User: Which surface of coenzyme PQQ synthesis D, from Desulfovibrionaceae, does this nanobody cover?

Target: MKLFKKKTKIAAPADRHAALAFVPVIPEGIRQSHETGGCVRLHYAAAPGRLAALVRGAAPVPRTLELDELGTAVWMLIDGRRPVSGIAQALAQRYKLHQSEAELSVSAFLRQLGRRGLIVLREP

Starting nanobody: QVQLQESGGGLVQAGGSLRLSCAASGSTSGIWIYTWYRQAPGKQREWVATMIDGIGKEYASSVEGRFTLSRDNAKNTVYLQMNSLKPEDTAVYYCNLRIGGRDYWGQGTQVTVSS

Co-folded model of the target and the binder:
């Protein structure tokens, strides 16, 4: 499929600081709800496995991701304007973490969301 | 190398409960992603639930509200509490653990729900 987009970063220098400048964006159509504890549930559709999609023409499979407290805090900081480094800074201040620890945790979290189609990363 | 041992399967009547365990042996660190799959006779393997360390849990719609993931960090063990079991939950349940791009699989545990 020639319209299929690569997940490889377009600006691919080995500079870790360049990766922190990307801005996470929540795609339109992502549905979310809140549990009675304030934690967020994200409703999305997972693509079928590659072979299953080709063989059976399967519809996407509905899934719900129940974020824990930390995951919810990161999610609520995704505003389409704030870069990864800014999200990490806010989290570091809130939970009294070293900036580098927050950057690693936020980056890992965003990667998991990206794999699920719950965010995309936009170049600054 | 990490090895996984599933346990807790068995025969139970509809409406009953079972708790499956996925115990990891070995000393490993990093982000652990535990996934339960199940496979009934004559059917394709089906994703059931995933626990992502430090992020959250996700469930297939067919088990949401009935199945619950939990973890005992001291024992490197993830549990799948299965309540309100139905005959259609009958399957061999497999645990997968993904660490650093590597996958580890258990041998599976049989769950049979009689009507």
């Amino acid at each position: 499929m020639k319209l299929f987009k690569k997940k490889t970063k377009i600006a691919a220098p080995a500079d870790r600081h360049a990766a922190l400048a990307f801005v996470p964006v929540i795609p339109e159509g992502i549905r979310q709800s809140h549990e009675t504890g304030g934690c967020v549930r994200l409703h999305y559709a997972a693509a079928p496995g590659r072979l299953a999609a080709l063989v059976r023409g399967a519809a996407p499979v509905p899934r719900t991701l129940e974020l824990d407290e930390l995951g919810t805090a990161v999610w609520m900081l995704i505003d389409g304007r704030r870069p990864v480094s800014g999200i990490a800074q806010a989290l570091a201040q809130r939970y009294k973490l070293h900036q580098s620890e927050a950057e690693l945790s936020v980056s890992a979290f965003l990667r998991q969301l990206g794999r699920r189609g719950l965010i995309v990363l936009r170049e600054p | 190398q990490v090895q996984l041992q599933e346990s807790g399967g068995g025969l139970v009547q509809a409406g009953g409960s079972l708790r499956l365990s996925c115990a990891a042996s070995g000393s490993t660190s990093g982000i652990w992603i535990y996934t339960w799959y199940r496979q009934a006779p004559g059917k394709q393997r089906e994703w059931v639930a995933t626990m992502i360390d430090g992020i959250g849990k996700e469930y297939a719609s067919s088990v949401e509200g009935r199945f619950t993931l939990s973890r005992d960090n001291a024992k490197n063990t993830v549990y799948l509490q299965m309540n309100s079991l139905k005959p259609e939950d009958t399957a061999v349940y497999y645990c997968n653990l993904r660490i650093g791009g590597r996958d580890y699989w258990g041998q599976g545990t049989q769950v049979t729900v009689s009507s």

Advisor: It covers an exposed strand and the helical face beside it. The binder's CDR2 forms backbone hydrogen bonds with the target's Glu66 and Asp68 and reaches its Phe109, Gln112 and Arg116, while CDR1 rests against the target's Ala108. Numbering is sequential along each chain, with no antibody scheme. All structures and outcomes here are computed, and none has been tested experimentally. Each trial makes substitutions in the best binder so far, the template, and is compared with it.

User: What does I52V do in CDR2?

Advisor: It ranks far lower. The binder's Ile52 only grazes the target's Gln112 and Arg116, yet with valine no reliable pose emerges. Such light contacts hardly explain the loss, though the extra carbon may help fill the interface or support the loop.

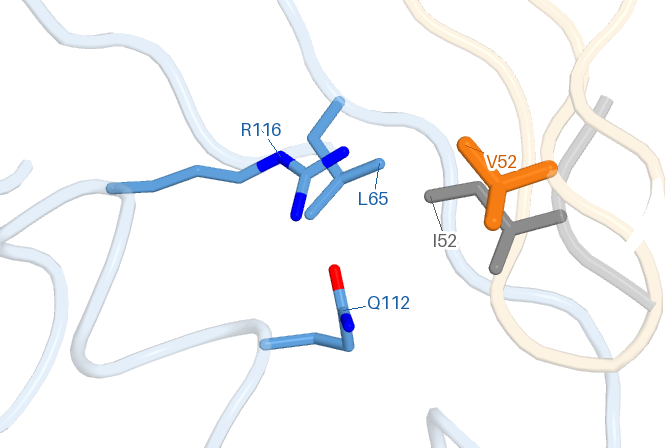
I52V is shown near the target's Leu65, Gln112 and Arg116, with the old side chain gray, the new one orange and target residues blue. Only one of the repeated predictions is pictured each time, with dashes for its possible hydrogen bonds; a bond that most other predictions lack is treated as absent in the text.

User: And I33S+G56E, in CDR1 and CDR2?

Advisor: The pair is predicted to destabilize the complex greatly, leaving its placement uncertain. The binder's Ile33 brushes the target's Gln112, and its Gly56 lies along the target's Leu65 to Asp68. Glutamate could crowd that acidic stretch, or serine could remove useful hydrophobic bulk.

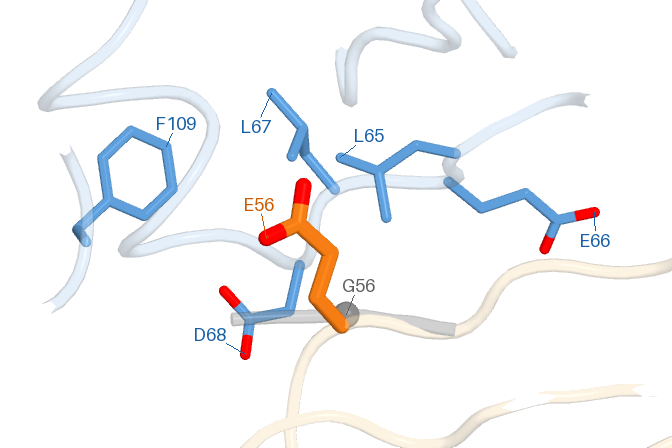
G56E is laid onto the earlier pose, beside the target's Leu65, Glu66, Leu67 and Asp68.

User: How does I33N+E58Y fare?

Advisor: It ranks far lower, with no dependable pose. In the template, the binder's Glu58 in CDR2 hydrogen-bonds to the target's Tyr44, touches Leu65 and forms a salt bridge with Arg116. Tyrosine may be too bulky there, but asparagine at binder position 33 could also be responsible.

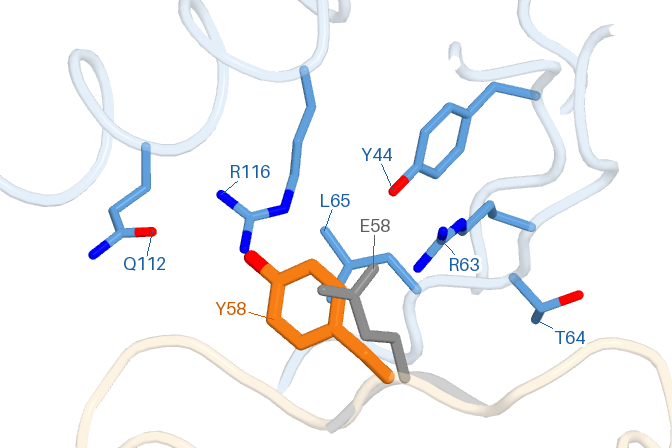
E58Y is shown with the target's Tyr44, Leu65 and Arg116.

User: What about R98E in CDR3?

Advisor: The modelled interaction gets stronger. The binder's Arg98 has no lasting target contact, whereas Glu98 forms a salt bridge with the target's Arg115 as the pose shifts. An acid plausibly suits this arginine-rich end of the helix. R98E enters the template.

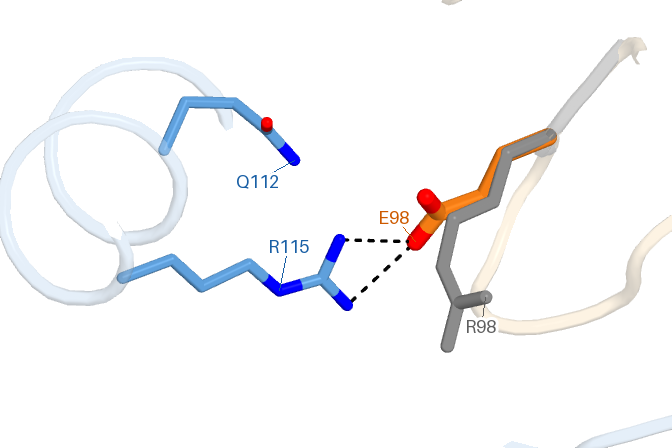
R98E is shown near the target's Gln112 and Arg115, with the old binder laid onto the new pose.

User: What happens with I31G in CDR1?

Advisor: It ranks lower. The binder's Ile31 rests against the target's Ser105 and Ala108, and glycine makes no stable contact in its place. In this template, the lost packing seems to go uncompensated.

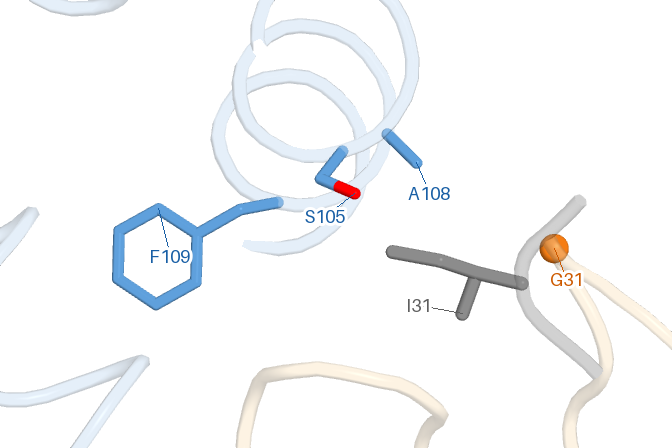
I31G is shown beside the target's Ser105, Ala108 and Phe109.

User: And I52F+I99V, in CDR2 and CDR3?

Advisor: The ranking barely moves, so the template stays. The binder's Phe52 keeps isoleucine's contact with the target's Gln112 and adds Leu65 and Arg116. The pose shifts, and the binder's Glu98 gains a hydrogen bond to the target's Gln112, while binder position 99 stays off the interface. The ring appears to fit without a net benefit.

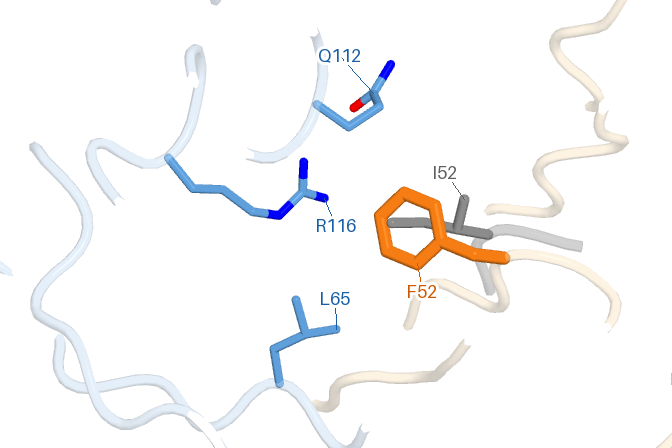
I52F is shown among the target's Leu65, Gln112 and Arg116.

User: What does G101F+R102E do in CDR3?

Advisor: The modelled interaction is essentially unchanged. Neither binder position holds a steady target contact before or after, which probably explains why an added ring and a reversed charge matter so little.

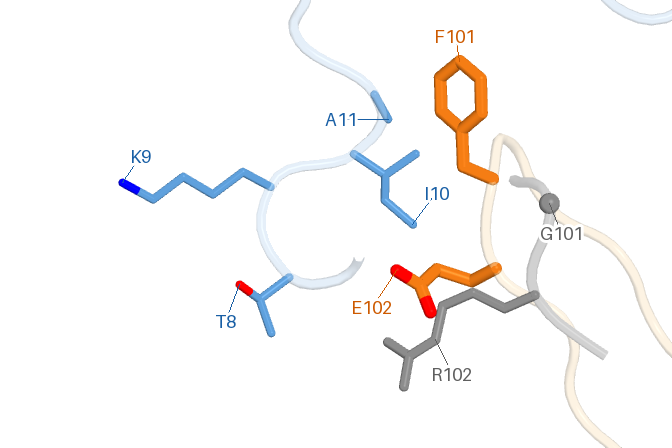
G101F+R102E is shown with the target's Thr8, Lys9, Ile10 and Ala11.

User: How about I52S+G101Q?

Advisor: It ranks far lower, and the binder has no trustworthy placement. Its Ile52 normally lies against the target's Gln112, while its Gly101 has no steady partner. Given the valine result, shrinking position 52 is the likelier cause, although this trial does not isolate it.

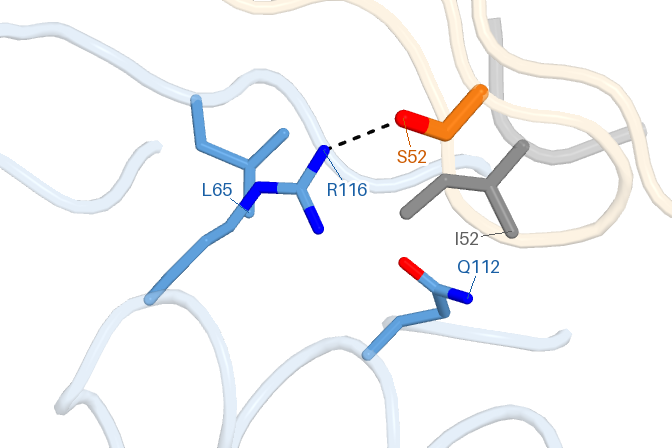
I52S is shown near the target's Leu65, Gln112 and Arg116.

User: What comes of I55F+K57R in CDR2?

Advisor: This pair is predicted to stabilize the complex greatly. Both binder positions keep their backbone hydrogen bonds, 55 with the target's Asp68 and 57 with its Glu66. Where Ile55 touches the target's Phe109, Phe55 also reaches Leu70, Gly71 and Ser105, and the binder's Arg57 adds a salt bridge with the target's Asp68. The pose shifts, bringing the binder's Ile31 and Ile52 against Phe109 too. The ring seems to fill a largely hydrophobic pocket, though the charge pairing may contribute. Both substitutions join the template.

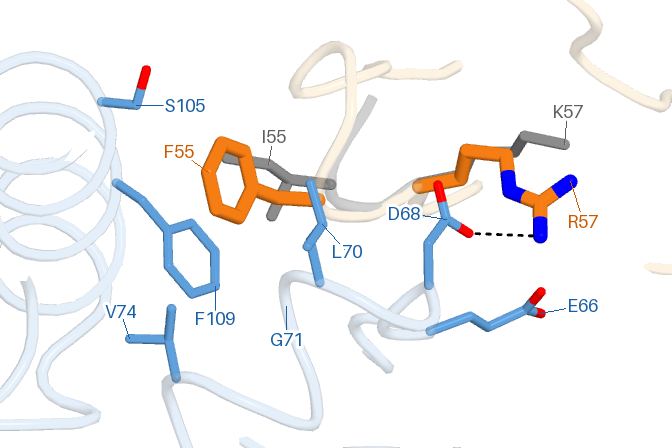
I55F+K57R is shown with the target's Glu66, Asp68, Leu70, Gly71, Ser105 and Phe109.

User: And Y104Q, at the end of CDR3?

Advisor: It ranks about level with the template. Neither tyrosine nor glutamine engages the target consistently, so there is apparently little to gain or lose.

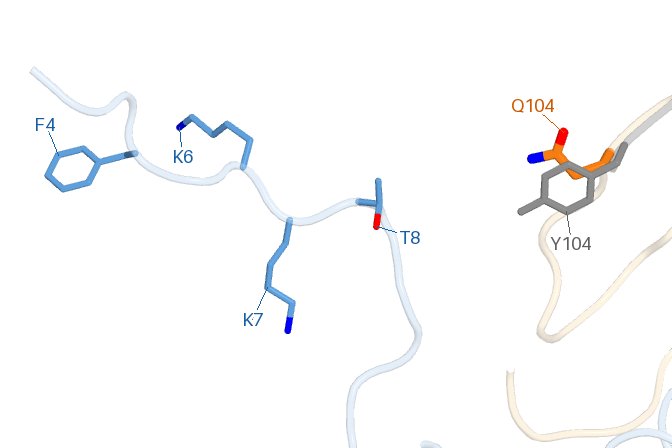
Y104Q is shown with the target's Phe4, Lys6, Lys7 and Thr8.

User: What does I31G+G54D do, in CDR1 and CDR2?

Advisor: It ranks higher. The binder gives up Ile31's packing against the target's Ser105, Ala108 and Phe109, but the pose shifts and Gly31 hydrogen-bonds to Ser105 through its backbone. The binder's Gly30 backbone now bonds to the target's Glu101, its Asp53 bonds to Ser105, and its Phe55 reaches the target's Leu91. The binder's Asp54 only skims the target's Asp68 and Leu70, much as glycine does.

Glycine may let CDR1 settle closer to the helix. Since I31G alone ranks lower in an earlier template, any benefit seems to depend on Asp54, the intervening CDR2 substitutions, or both. The pair is carried forward.

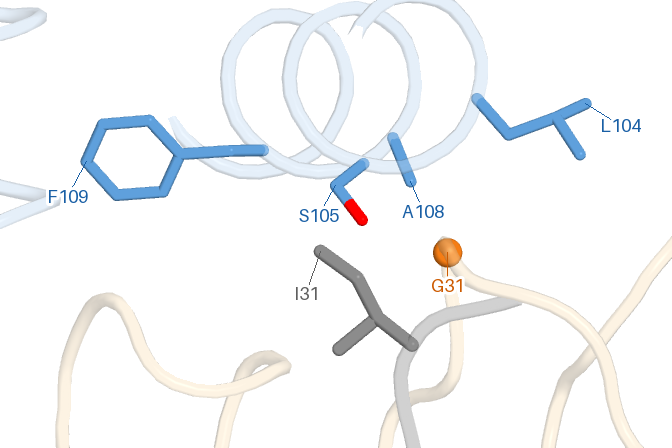
I31G is shown beside the target's Leu104, Ser105, Ala108 and Phe109.

User: How does G30Q in CDR1 compare?

Advisor: The modelled interaction stays about the same. The binder's Gln30 trades glycine's backbone hydrogen bond with the target's Glu101 for packing against Glu101 and Leu104. Its Phe55 also gains the target's Val74, and its Tyr59 the target's Glu66. These changes may roughly cancel.

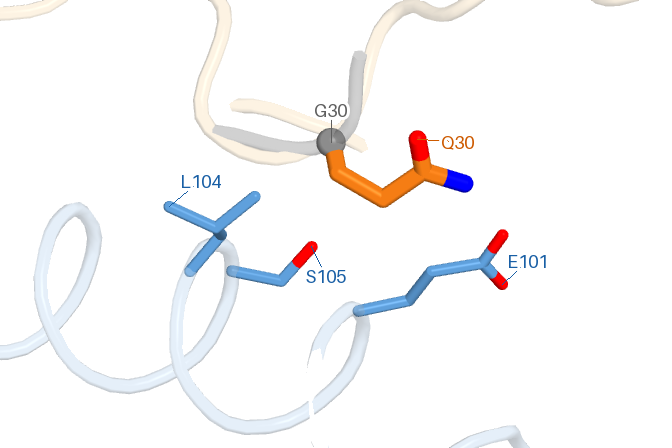
G30Q is shown near the target's Glu101, Leu104 and Ser105.

User: And I52R+D53E in CDR2?

Advisor: The modelled interaction gets much weaker. The binder's Arg52 hydrogen-bonds to the target's Gln112, but loses isoleucine's contacts with Leu65 and Phe109 and brings a positive charge close to Arg115 and Arg116. The binder's Glu53 loses aspartate's bond to the target's Ser105. The pose shifts, and the CDR1 backbone bonds disappear. Repulsion and lost packing probably outweigh the new contacts of the binder's Phe55, though the two substitutions cannot be separated.

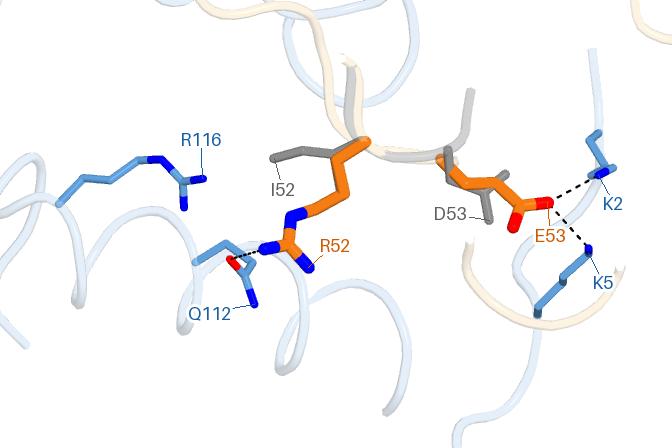
I52R+D53E is shown with the target's Gln112 and Arg116, with the old binder laid onto the new pose.

User: What about G31D?

Advisor: It is predicted to destabilize the complex. The binder's Asp31 hydrogen-bonds to the target's Ser105 and touches Ala108, but the pose shifts. The binder loses the hydrogen bonds from Gly30 and Asp53, along with Phe55's contact with the target's Leu91. Gains elsewhere, including a salt bridge from its Glu58 to the target's Arg63, apparently fail to compensate.

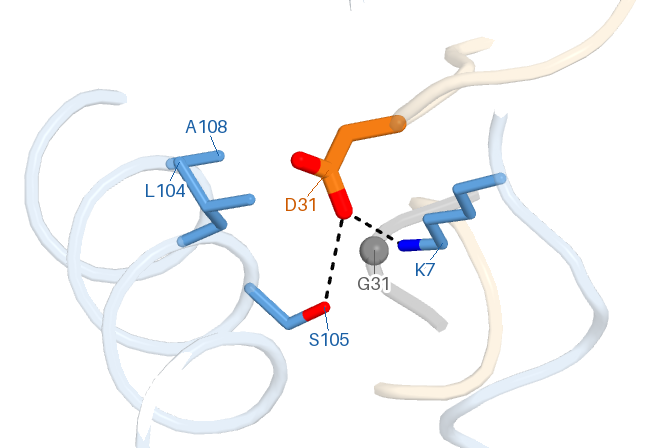
G31D is shown beside the target's Leu104, Ser105 and Ala108.

User: How does G31F+F55I do?

Advisor: It ranks lower. The binder's Phe31 replaces the backbone bond to the target's Ser105 with packing against Ala108, Phe109 and Gln112. The binder's Ile55 stays bonded to the target's Asp68 but lacks the ring's reach to Leu91, Ser105 and Val106. The pose shifts, and the binder's Gly30 and Asp53 lose their hydrogen bonds. A less well-filled pocket is one plausible cause.

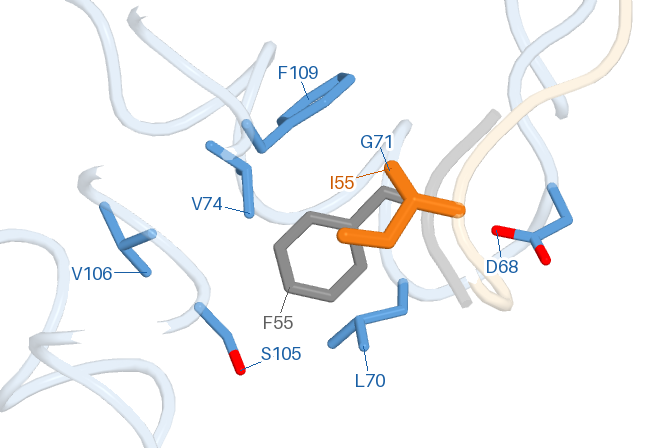
F55I is shown among the target's Asp68, Leu70, Gly71, Ser105, Val106 and Phe109.

User: And R57K+E58T?

Advisor: The ranking holds roughly steady. The binder's Lys57 keeps both the backbone bond to the target's Glu66 and the salt bridge with Asp68. The binder's Thr58 loses the salt bridge with the target's Arg116, but retains Tyr44 and Leu65 and adds a hydrogen bond to the backbone of Thr64. That salt bridge therefore looks replaceable.

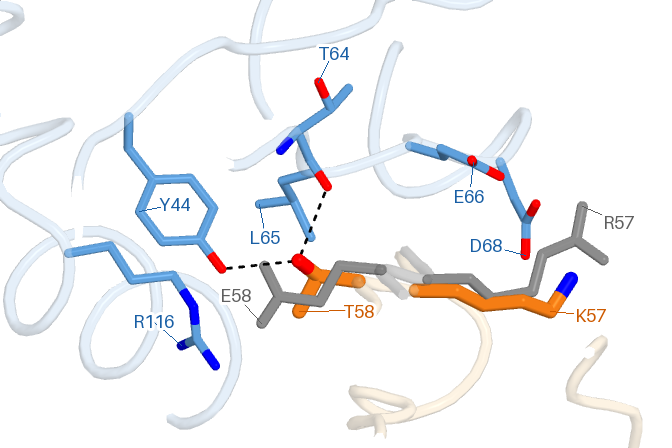
R57K+E58T is shown with the target's Tyr44, Thr64, Leu65, Glu66, Asp68 and Arg116.

User: What does S29N do in CDR1?

Advisor: It has little predicted effect on stability. Serine and asparagine both just brush the target's Glu101 and Leu104. The binder's Gly30 loses its bond to Glu101, suggesting that this bond alone counts for little.

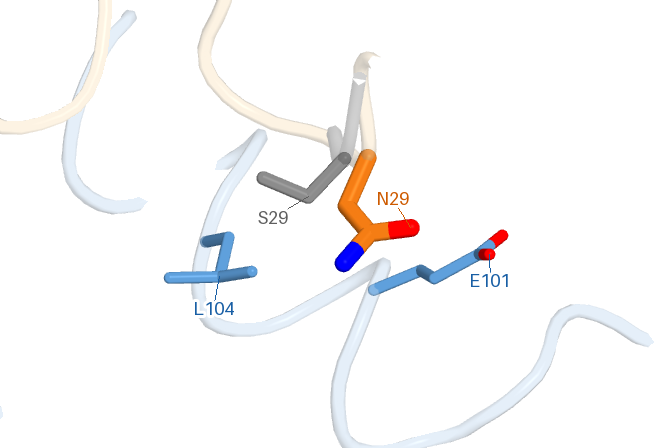
S29N is shown near the target's Glu101 and Leu104.

User: How about F55L+E58Y?

Advisor: It ranks far lower, with no credible pose. The binder loses the Phe55 ring from the pocket beside the target's Phe109, and the Glu58 side chain that bonds to the target's Tyr44 and Arg116. Both trials containing Tyr58 lack a reliable pose, which casts suspicion on it, but neither tests it alone.

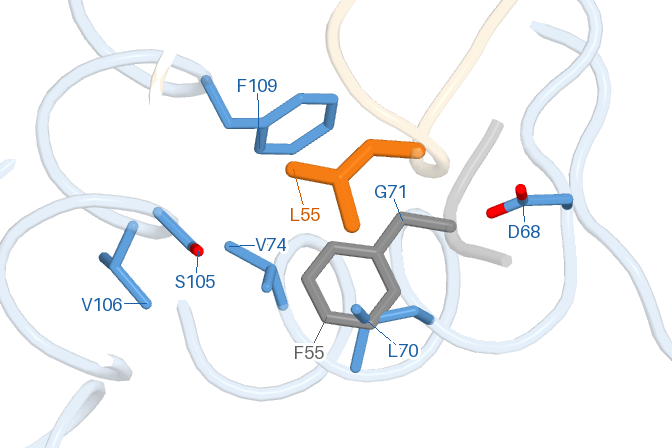
F55L is shown among the target's Asp68, Leu70, Gly71, Ser105, Val106 and Phe109.

User: And G31F by itself?

Advisor: It ranks about the same. The binder's Phe31 lies against the target's Ser105, Ala108 and Phe109. That packing, with smaller gains elsewhere, seems to offset the lost hydrogen bonds from binder positions 30, 31 and 53. This points to F55I as the likely source of the loss in G31F+F55I.

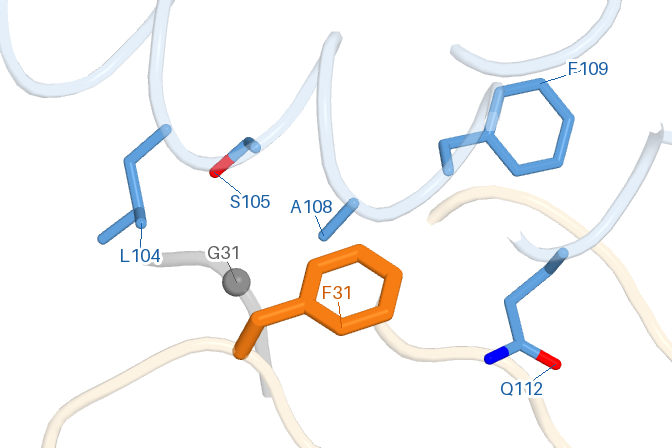
G31F is shown beside the target's Ser105, Ala108 and Phe109.

User: Which design comes out best overall?

Advisor: The template carrying I31G+G54D+I55F+K57R+R98E ranks far higher than the start, and its interface is predicted with confidence.

Final nanobody: QVQLQESGGGLVQAGGSLRLSCAASGSTSGGWIYTWYRQAPGKQREWVATMIDDFGREYASSVEGRFTLSRDNAKNTVYLQMNSLKPEDTAVYYCNLEIGGRDYWGQGTQVTVSS

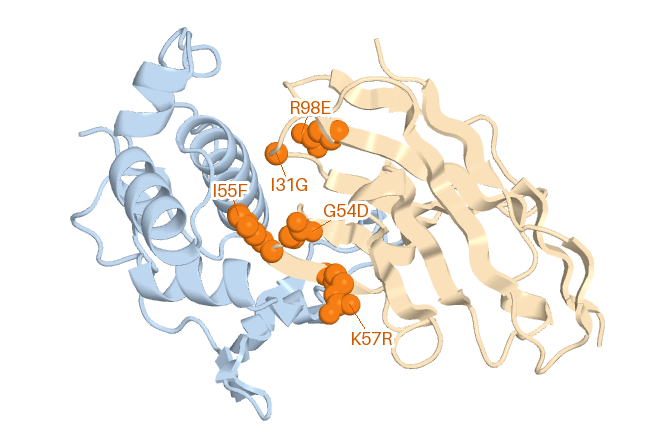
The final complex shows the target in pale blue, the binder in pale orange and the side chains that differ from the start as orange spheres.

User: So what does this target want from a binder?

Advisor: The predictions favor a CDR2 whose backbone pairs with the target's Glu66 and Asp68, with phenylalanine at binder position 55 filling the pocket formed by the target's Leu70, Gly71, Leu91, Ser105, Val106 and Phe109. Binder position 52 suits a sizeable hydrophobic residue, isoleucine or apparently phenylalanine, against the target's Leu65 and Gln112.

Around that core, they favor an acid at binder position 98 facing the target's Arg115, and arginine or lysine at 57 facing its Asp68. Glutamate or threonine at binder position 58 can bond to the target's Tyr44. Binder position 31 depends on context: in the final design, glycine bonding through its backbone and phenylalanine packing against the helix rank alike. Substitutions at binder positions 29, 30 and 104 make little difference, as does G101F+R102E.

They disfavor valine at binder position 52, aspartate at 31 and probably a smaller aliphatic residue at 55. On evidence from paired substitutions only, they also argue against serine or arginine at 52, small polar residues at 33, glutamate at 53 or 56, and tyrosine at 58.